# A minibinder against a Comamonas general stress protein

The starting design is a 75-residue minibinder that lays its third helix against a general stress protein from Comamonas, with support from its other two helices. All structures and outcomes here are computed, with no experimental confirmation.

Target: MAQENPREKLWELIKDIRFAMITHQHEHGSLHAAPMTTANKEGMNEDKNLYFLLGRDSDLSRCLSTSSAINVSYADPNKDSYVSVSATGSISDDLALKEQLFSPMAKAWFPDGPSDPNLQILVARVDFAEYWDVKENKLVQLFKMAKSAVTGERPDGMGEHREIKL

Starting design: SSELSTEELREIVEAMLEFLQRLFAKKGIEDYLDDYIDFFNNNDPDYDELEDLAEELADVKREFMFMKYAAGNSQ

Folding the sequences together gives this model.
């Protein structure tokens, strides 16, 4: 039985799914969410940040001054993999970071490149994360369940749920 | 019930590529698709390769739309 570093596993899931909904507090105290693509090109760095390209005029950019608490959620129903990240969000205009994270796709929406005046970086400092992941395909899971029904033993390997405090 | 034939899947992938080419040209990034187009046209992909390509093109479209939403683009 292989054991993985939970932080490395968390990053593998985030990298594989890529597409997130980021929940933040809106002006009237309600929670709003926006779709974001994870911009990290390497694993989570030592400062435990997730990065996202963001427009200066976005609601998320404006609302972070009211509350910096955000949730970054990833879901892949095809693989039965889900991630919830509790983070503290902030905005960076650092050009070096923009150059590191900018991609050919981003030019469609930030046509001036990394120096585009509308481009900002959302920095999500990870405080706590949870993931749910199924390591085996559905057929193997069904076989284990069928075996458990015959033997009376509780099936193992039906997935992993981990919590990571950072 | 019958599955898609390879030729039907090829037509779907071709339509996806044509749609993305027009969309990306409007944003000046049509060359993003060059490798996908080359693979599709020059490798005679089989059913499994066409399925993989279709999934990848769906992800390309999703990334394009997610970045649109993140940019707040509507000047």
């Amino acid at each position: 039985m292989a054991q993985e570093n939970p932080r490395e596993k968390l990053w593998e899931l985030i990298k594989d799914i890529r597409f997130a909904m980021i929940t933040h507090q809106h002006e009237h105290g309600s929670l709003h969410a926006a779709p974001m693509t994870t911009a990290n090109k390497e694993g989570m760095n030592e400062d435990k940040n997730l990065y996202f390209l963001l427009g200066r005029d976005s609601d998320l950019s404006r609302c972070l001054s009211t509350s910096s608490a955000i949730n970054v959620s990833y879901a892949d129903p095809n693989k039965d993999s889900y991630v919830s990240v509790s983070a503290t969000g902030s905005i960076s205009d650092d050009l070096a970071l923009k150059e590191q994270l900018f991609s050919p796709m981003a030019k469609a929406w930030f046509p001036d490149g990394p120096s585009d005046p509308n481009l900002q970086i959302l920095v999500a400092r990870v405080d706590f994360a949870e993931y749910w992941d199924v390591k085996e395909n559905k057929l193997v899971q069904l076989f284990k369940m069928a075996k458990s029904a015959v033997t009376g033993e509780r099936p193992d390997g039906m997935g992993e749920h981990r919590e990571i405090k950072l | 019930s019958s599955e898609l034939s390879t030729e039907e899947l090829r037509e779907i992938v071709e339509a996806m590529l044509e749609f993305l080419q027009r969309l990306f040209a409007k944003k000046g990034i049509e060359d993003y698709l060059d490798d996908y187009i080359d693979f599709f046209n020059n490798n005679d992909p089989d059913y499994d390769e066409l399925e993989d390509l279709a999934e990848e093109l769906a992800d390309v479209k999703r990334e394009f739309m997610f970045m649109k939403y993140a940019a707040g683009n509507s000047q």

Binder Phe64, Met67 and Lys68 meet a target helix running from Pro104 to Trp109, as do binder Phe24, Lys27, Ile29 and Tyr32. Binder Glu63 forms a salt bridge with target Arg18, while binder Phe66 and Ala70 lie against the target's strands. Each design below alters the baseline, meaning the best binder so far.

## Helix 3 and its neighbours

The first design combines p.Asp59Ser and p.Phe64Met, and is predicted to underperform the baseline. Binder position 59 only grazes target Arg18 and Phe19 with either side chain. Binder Met64 keeps the phenylalanine's contacts with target Met105, Ala108 and Trp109, so the contacts leave the loss unexplained.

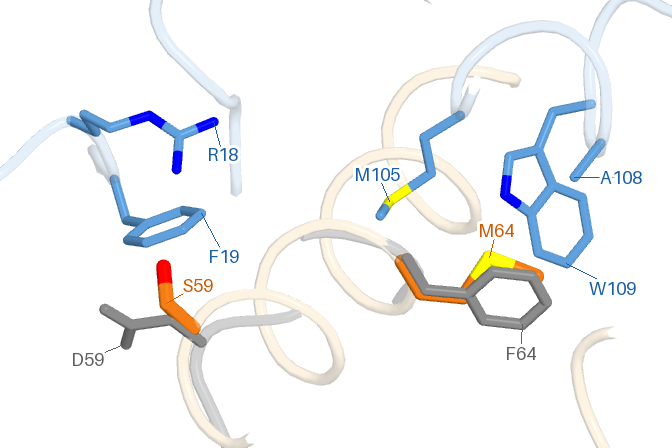
Binder changes p.Asp59Ser and p.Phe64Met, with old side chains in gray, new ones in orange, and target Arg18, Phe19, Met105, Ala108 and Trp109 in blue. In every panel, a dashed line is a polar contact in that particular model; the text goes by what most predictions agree on, which may be fewer bonds.

Once p.Lys27Ala and p.Ala70Met are made, the binder is expected to grip far more loosely than the baseline. No reliable pose emerges. Binder Lys27 normally rests on target Ala108 and Trp109, and binder Ala70 sits against target Met36 while pairing backbones with target Gly55. Lost packing, crowding or both could be responsible.

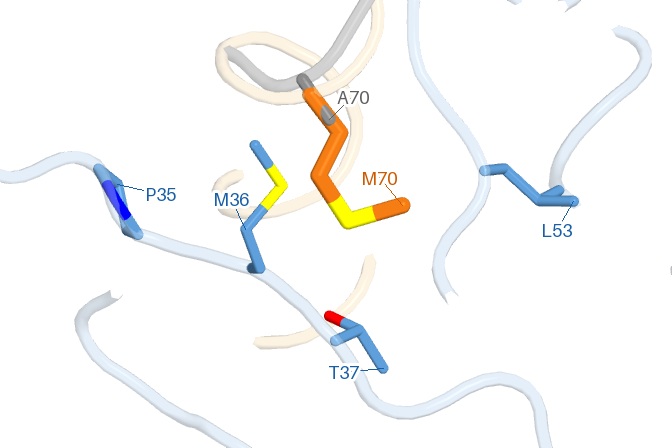
The p.Ala70Met change beside target Pro35, Met36, Thr37 and Leu53.

The complex with p.Phe64Met alone is likely looser than the baseline's. The same three target residues are touched, although the backbone hydrogen bond to target Trp109 disappears. That bond survives in the first design, so a more consistent inference is that flexible methionine fills this spot less well than a rigid ring.

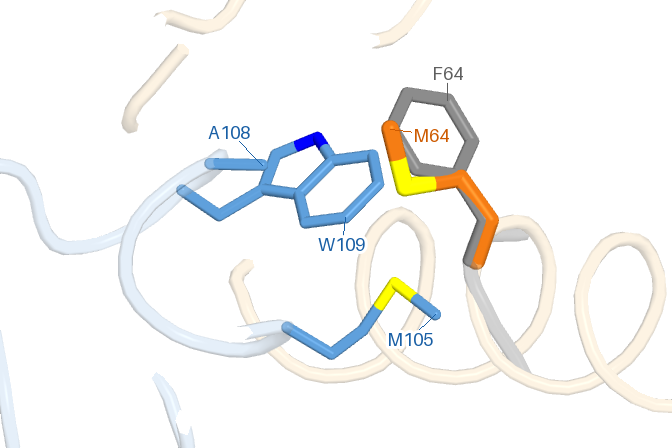
The p.Phe64Met change beside target Met105, Ala108 and Trp109.

The design with p.Met67Leu and p.Asn73Tyr has higher predicted affinity than the baseline. Binder Leu67 keeps target Met105 and Ala106 but trades Trp109 for Leu53, on a strand. In the binder's tail, Tyr73 settles against target Trp109, where asparagine has no lasting contact. The pair plausibly covers more hydrophobic surface, though neither change is isolated. Both carry forward.

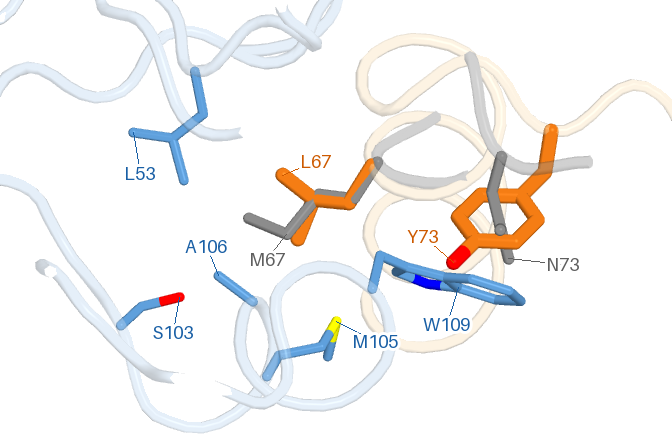
The p.Met67Leu and p.Asn73Tyr changes with target Leu53, Met105, Ala106 and Trp109.

With p.Phe64Ile in place, the binder is predicted to roughly match the baseline. Isoleucine retains target Met105, Ala108 and Trp109, along with the backbone hydrogen bond. Apparently a stiff, branched hydrophobe can stand in for the ring. The baseline keeps Phe64.

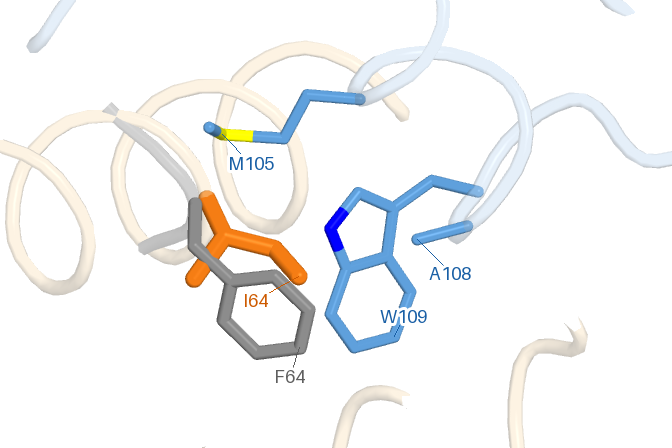
The p.Phe64Ile change beside target Met105, Ala108 and Trp109.

Should p.Val60Glu and p.Tyr73Phe be made, modelled recognition of the target deteriorates. Binder position 60 still touches target Met105, and binder position 73 still touches target Trp109. Putting a charge beside methionine may be costly, as may removing the tyrosine hydroxyl, and this design cannot separate the two.

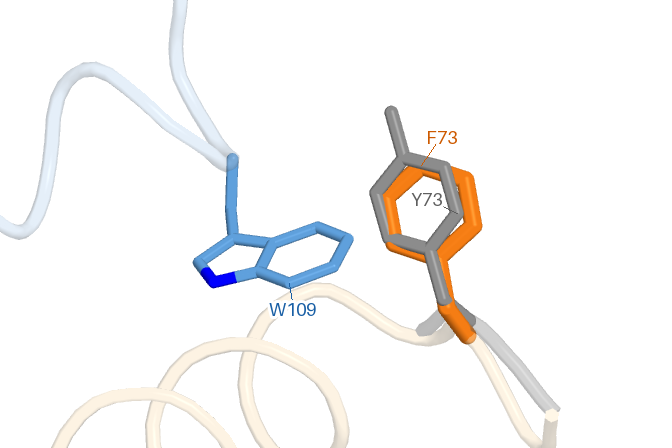
The p.Tyr73Phe change beside target Trp109.

Next is p.Lys68Leu, which is predicted to fall far below the baseline. Both side chains lie against target Trp109, so the contacts explain little. Lysine can run its long chain along an indole ring and offer a positive charge nearby, which may be what leucine fails to replace.

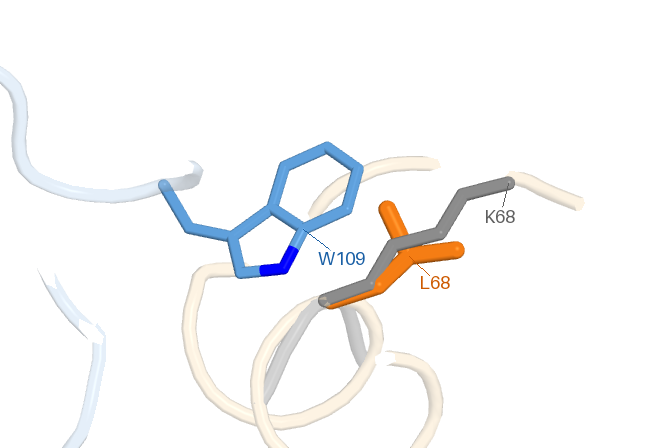
The p.Lys68Leu change beside target Trp109.

Once p.Arg62Tyr and p.Ala70Glu are made, the computed grip is far looser than the baseline's. Binder position 62 stays on target Phe19. Binder Glu70 keeps alanine's contacts and adds hydrogen bonds to target Thr37 and the Leu53 backbone. Those bonds may not repay the cost of stripping water from a carboxylate. Both designs that enlarge Ala70 fare badly, though each includes a second change.

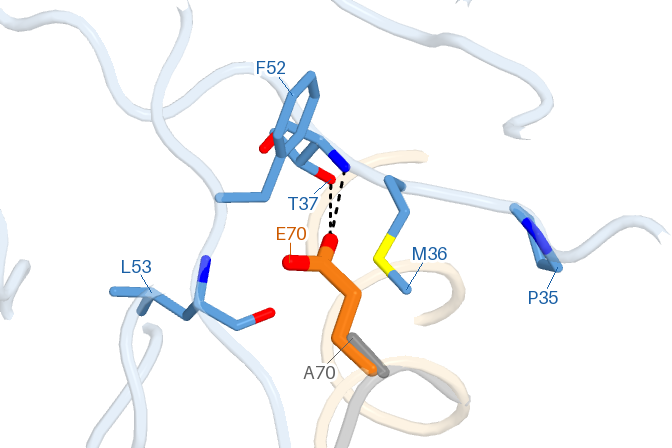
The p.Ala70Glu change among target Pro35, Met36, Thr37, Phe52 and Leu53.

## Helix 1, away from the contact face

The p.Phe19Glu design has higher predicted affinity than the baseline and carries forward. Neither residue at binder position 19 touches the target consistently, and binder Leu67 even loses target Ala106, so the contacts do not account for the gain. An effect on the binder's own fold or surface charge is possible.

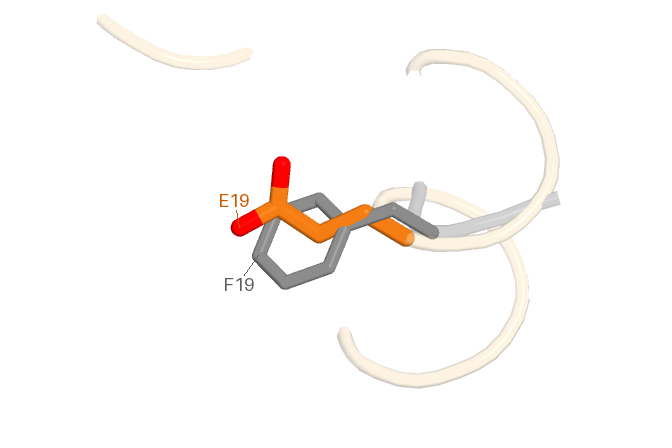
The binder's p.Phe19Glu change, with no target residue near enough to draw.

## Around target Arg18 and Trp109

With p.Glu63Tyr and p.Ala71Glu in place, the binder is predicted to underperform the baseline by a wide margin. Binder Tyr63 touches target Arg18 but cannot form the salt bridge. Binder position 71 leaves target Phe110 and Asn118 for a site around target Leu54 and Ser58, bringing its new charge close to target Asp59. The pose shifts, and binder Leu67 loses target Leu53. Both lost attraction and new repulsion could contribute.

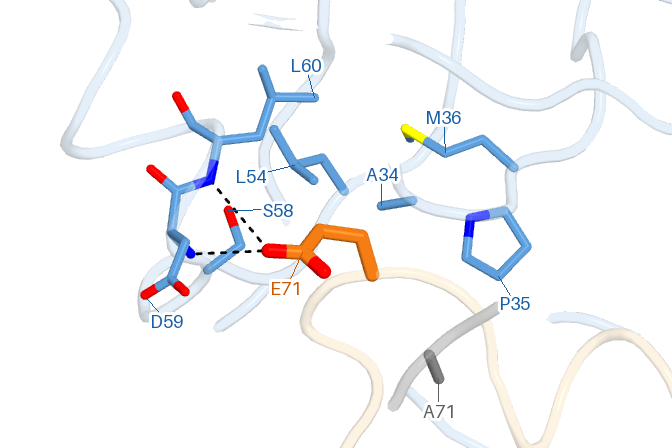
The p.Ala71Glu change, with the old binder laid onto the new pose, near target Ala34, Pro35, Leu54, Ser58, Asp59 and Leu60.

Should p.Glu63Gln and p.Phe64Trp be made, recognition is expected to deteriorate. Binder Gln63 reduces the salt bridge with target Arg18 to a hydrogen bond and loses target Thr37, while binder Trp64 keeps the phenylalanine's partners. The missing charge is a reasonable suspect, but the larger ring is not cleared.

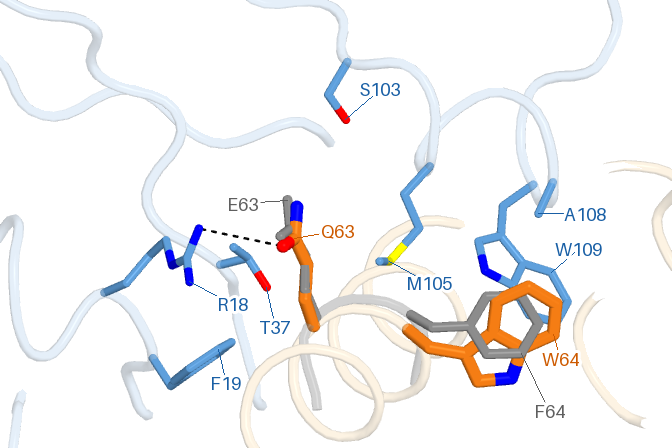
The p.Glu63Gln and p.Phe64Trp changes with target Arg18, Phe19, Thr37, Met105, Ala108 and Trp109.

The pairing of p.Lys27Met and p.Glu63Leu is predicted to trail the baseline. Binder Met27 still covers target Ala108 and Trp109. Binder Leu63 retains target Phe19, Thr37 and Met105 but has no link to Arg18, which hints that packing alone is insufficient there.

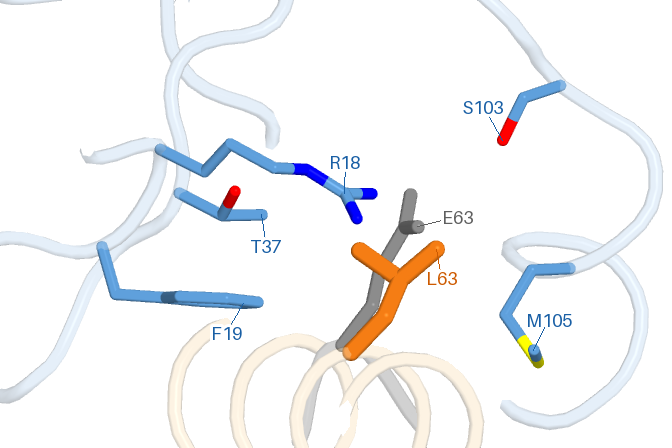
The p.Glu63Leu change beside target Arg18, Phe19, Thr37 and Met105.

Once p.Glu63Gln and p.Phe64Leu are made, the modelled grip is far looser than the baseline's. Binder Gln63 makes no bond to target Arg18, and binder Leu64 no longer reaches target Ala108. Binder Asp59 picks up the salt bridge without rescuing the design. Since the Gln63 design with tryptophan loses less, leucine seems the poorer fit in this setting.

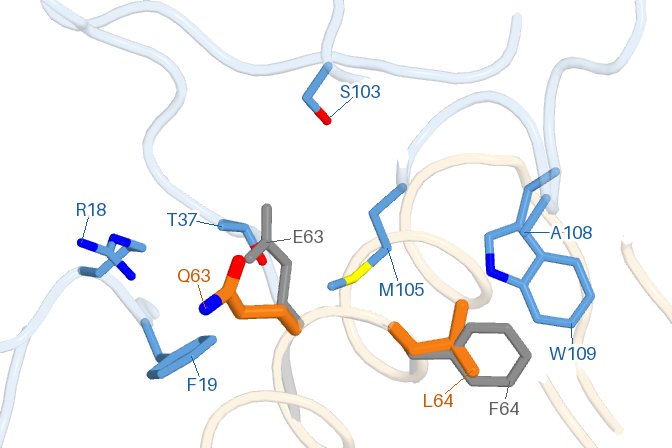
The p.Glu63Gln and p.Phe64Leu changes with target Arg18, Phe19, Thr37, Met105, Ala108 and Trp109.

The complex with p.Phe64Ile and p.Lys68Tyr is predicted to be far looser than the baseline's. Both positions keep their partners, and the binder's tail even gains hydrogen bonds. Because Ile64 alone is neutral on an earlier baseline, suspicion falls on replacing binder Lys68, in line with the leucine result there.

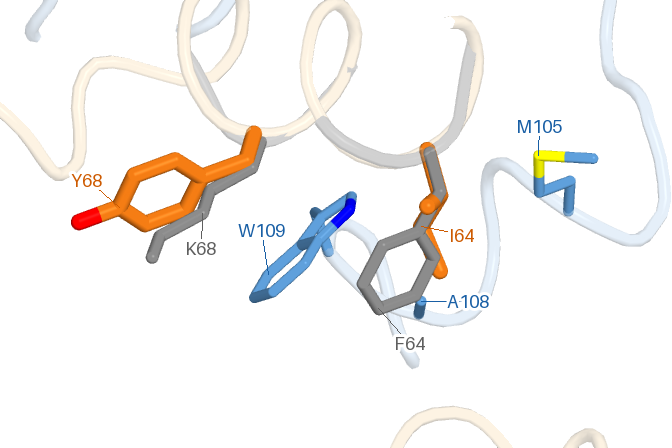
The p.Phe64Ile and p.Lys68Tyr changes beside target Met105, Ala108 and Trp109.

## The edges of the interface

The design with p.Lys27Arg and p.Ser74Asp has higher computed affinity than the baseline, and both changes carry forward. Binder Arg27 keeps lysine's packing against target Ala108 and Trp109 and adds a hydrogen bond to the Ala108 backbone. Arginine is well suited to the exposed carbonyls at a helix end. Binder position 74 has no persistent contact before or after, but neighbouring Gln75 now engages target Ser58 and Asp59, so either change could matter.

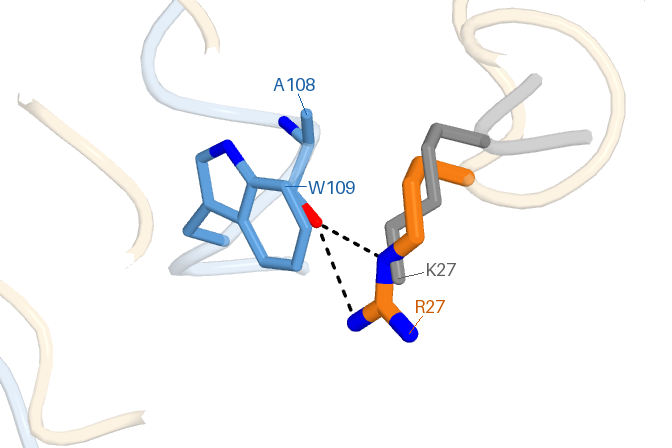
The p.Lys27Arg change beside target Ala108 and Trp109.

With p.Val60Trp and p.Arg62Asn in place, the binder is predicted to underperform the baseline. Binder Trp60 makes fuller contact with target Met105 than valine does, and binder Asn62 stays on target Phe19. However, binder Ile29 and Tyr32 both lose target Met105, suggesting that the bulky ring displaces helix 2.

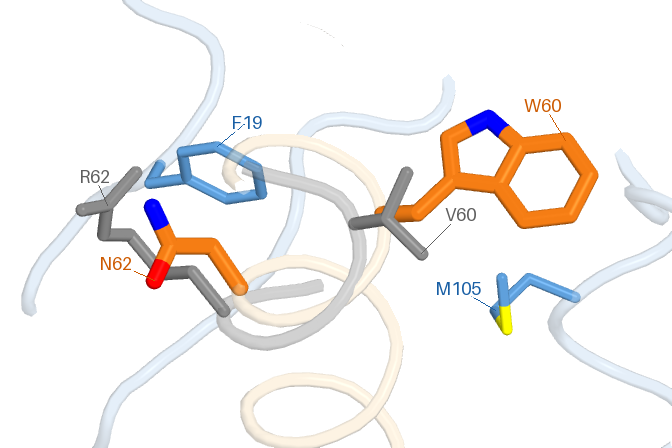
The p.Val60Trp and p.Arg62Asn changes beside target Phe19 and Met105.

## The interface as a whole

The best design carries p.Phe19Glu, p.Lys27Arg, p.Met67Leu, p.Asn73Tyr and p.Ser74Asp. It is predicted to bind far better than the starting design, with a confidently modelled interface.

Final design: SSELSTEELREIVEAMLEELQRLFAKRGIEDYLDDYIDFFNNNDPDYDELEDLAEELADVKREFMFLKYAAGYDQ

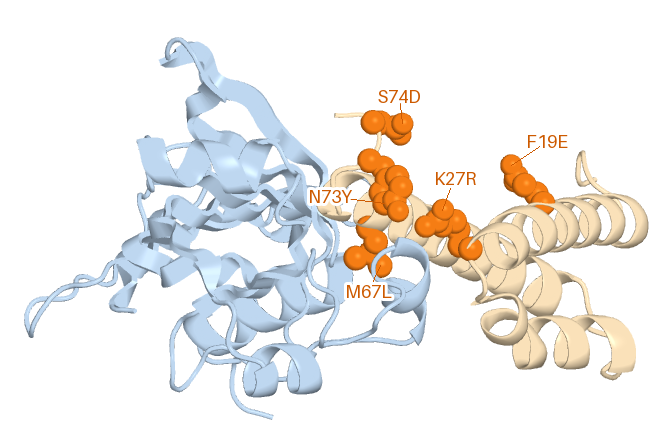
The final complex, with the target in pale blue, the binder in pale orange and side chains that differ from the start as orange spheres.

The predictions favor hydrophobic cover over target Met105, Trp109 and Leu53, supplied by phenylalanine or isoleucine at binder position 64 and by binder Leu67 together with Tyr73. Binder Phe66, never varied, covers target Phe19, Pro35 and Met36. Around this core, they favor binder Glu63 facing target Arg18, binder Lys68 against target Trp109, and binder Arg27 at the target Ala108 backbone, tested only alongside binder Asp74. Away from the interface, they prefer glutamate to phenylalanine at binder position 19.

On the binder, they argue against methionine at 64 and against replacing Lys68. On the weaker evidence of paired changes, they also favor keeping Ala70 and Ala71 small, retaining the charge at 63, and avoiding leucine at 64 or bulk or charge at 60. Extra hydrogen bonds alone are a poor guide, since several designs gain them and still fare far worse.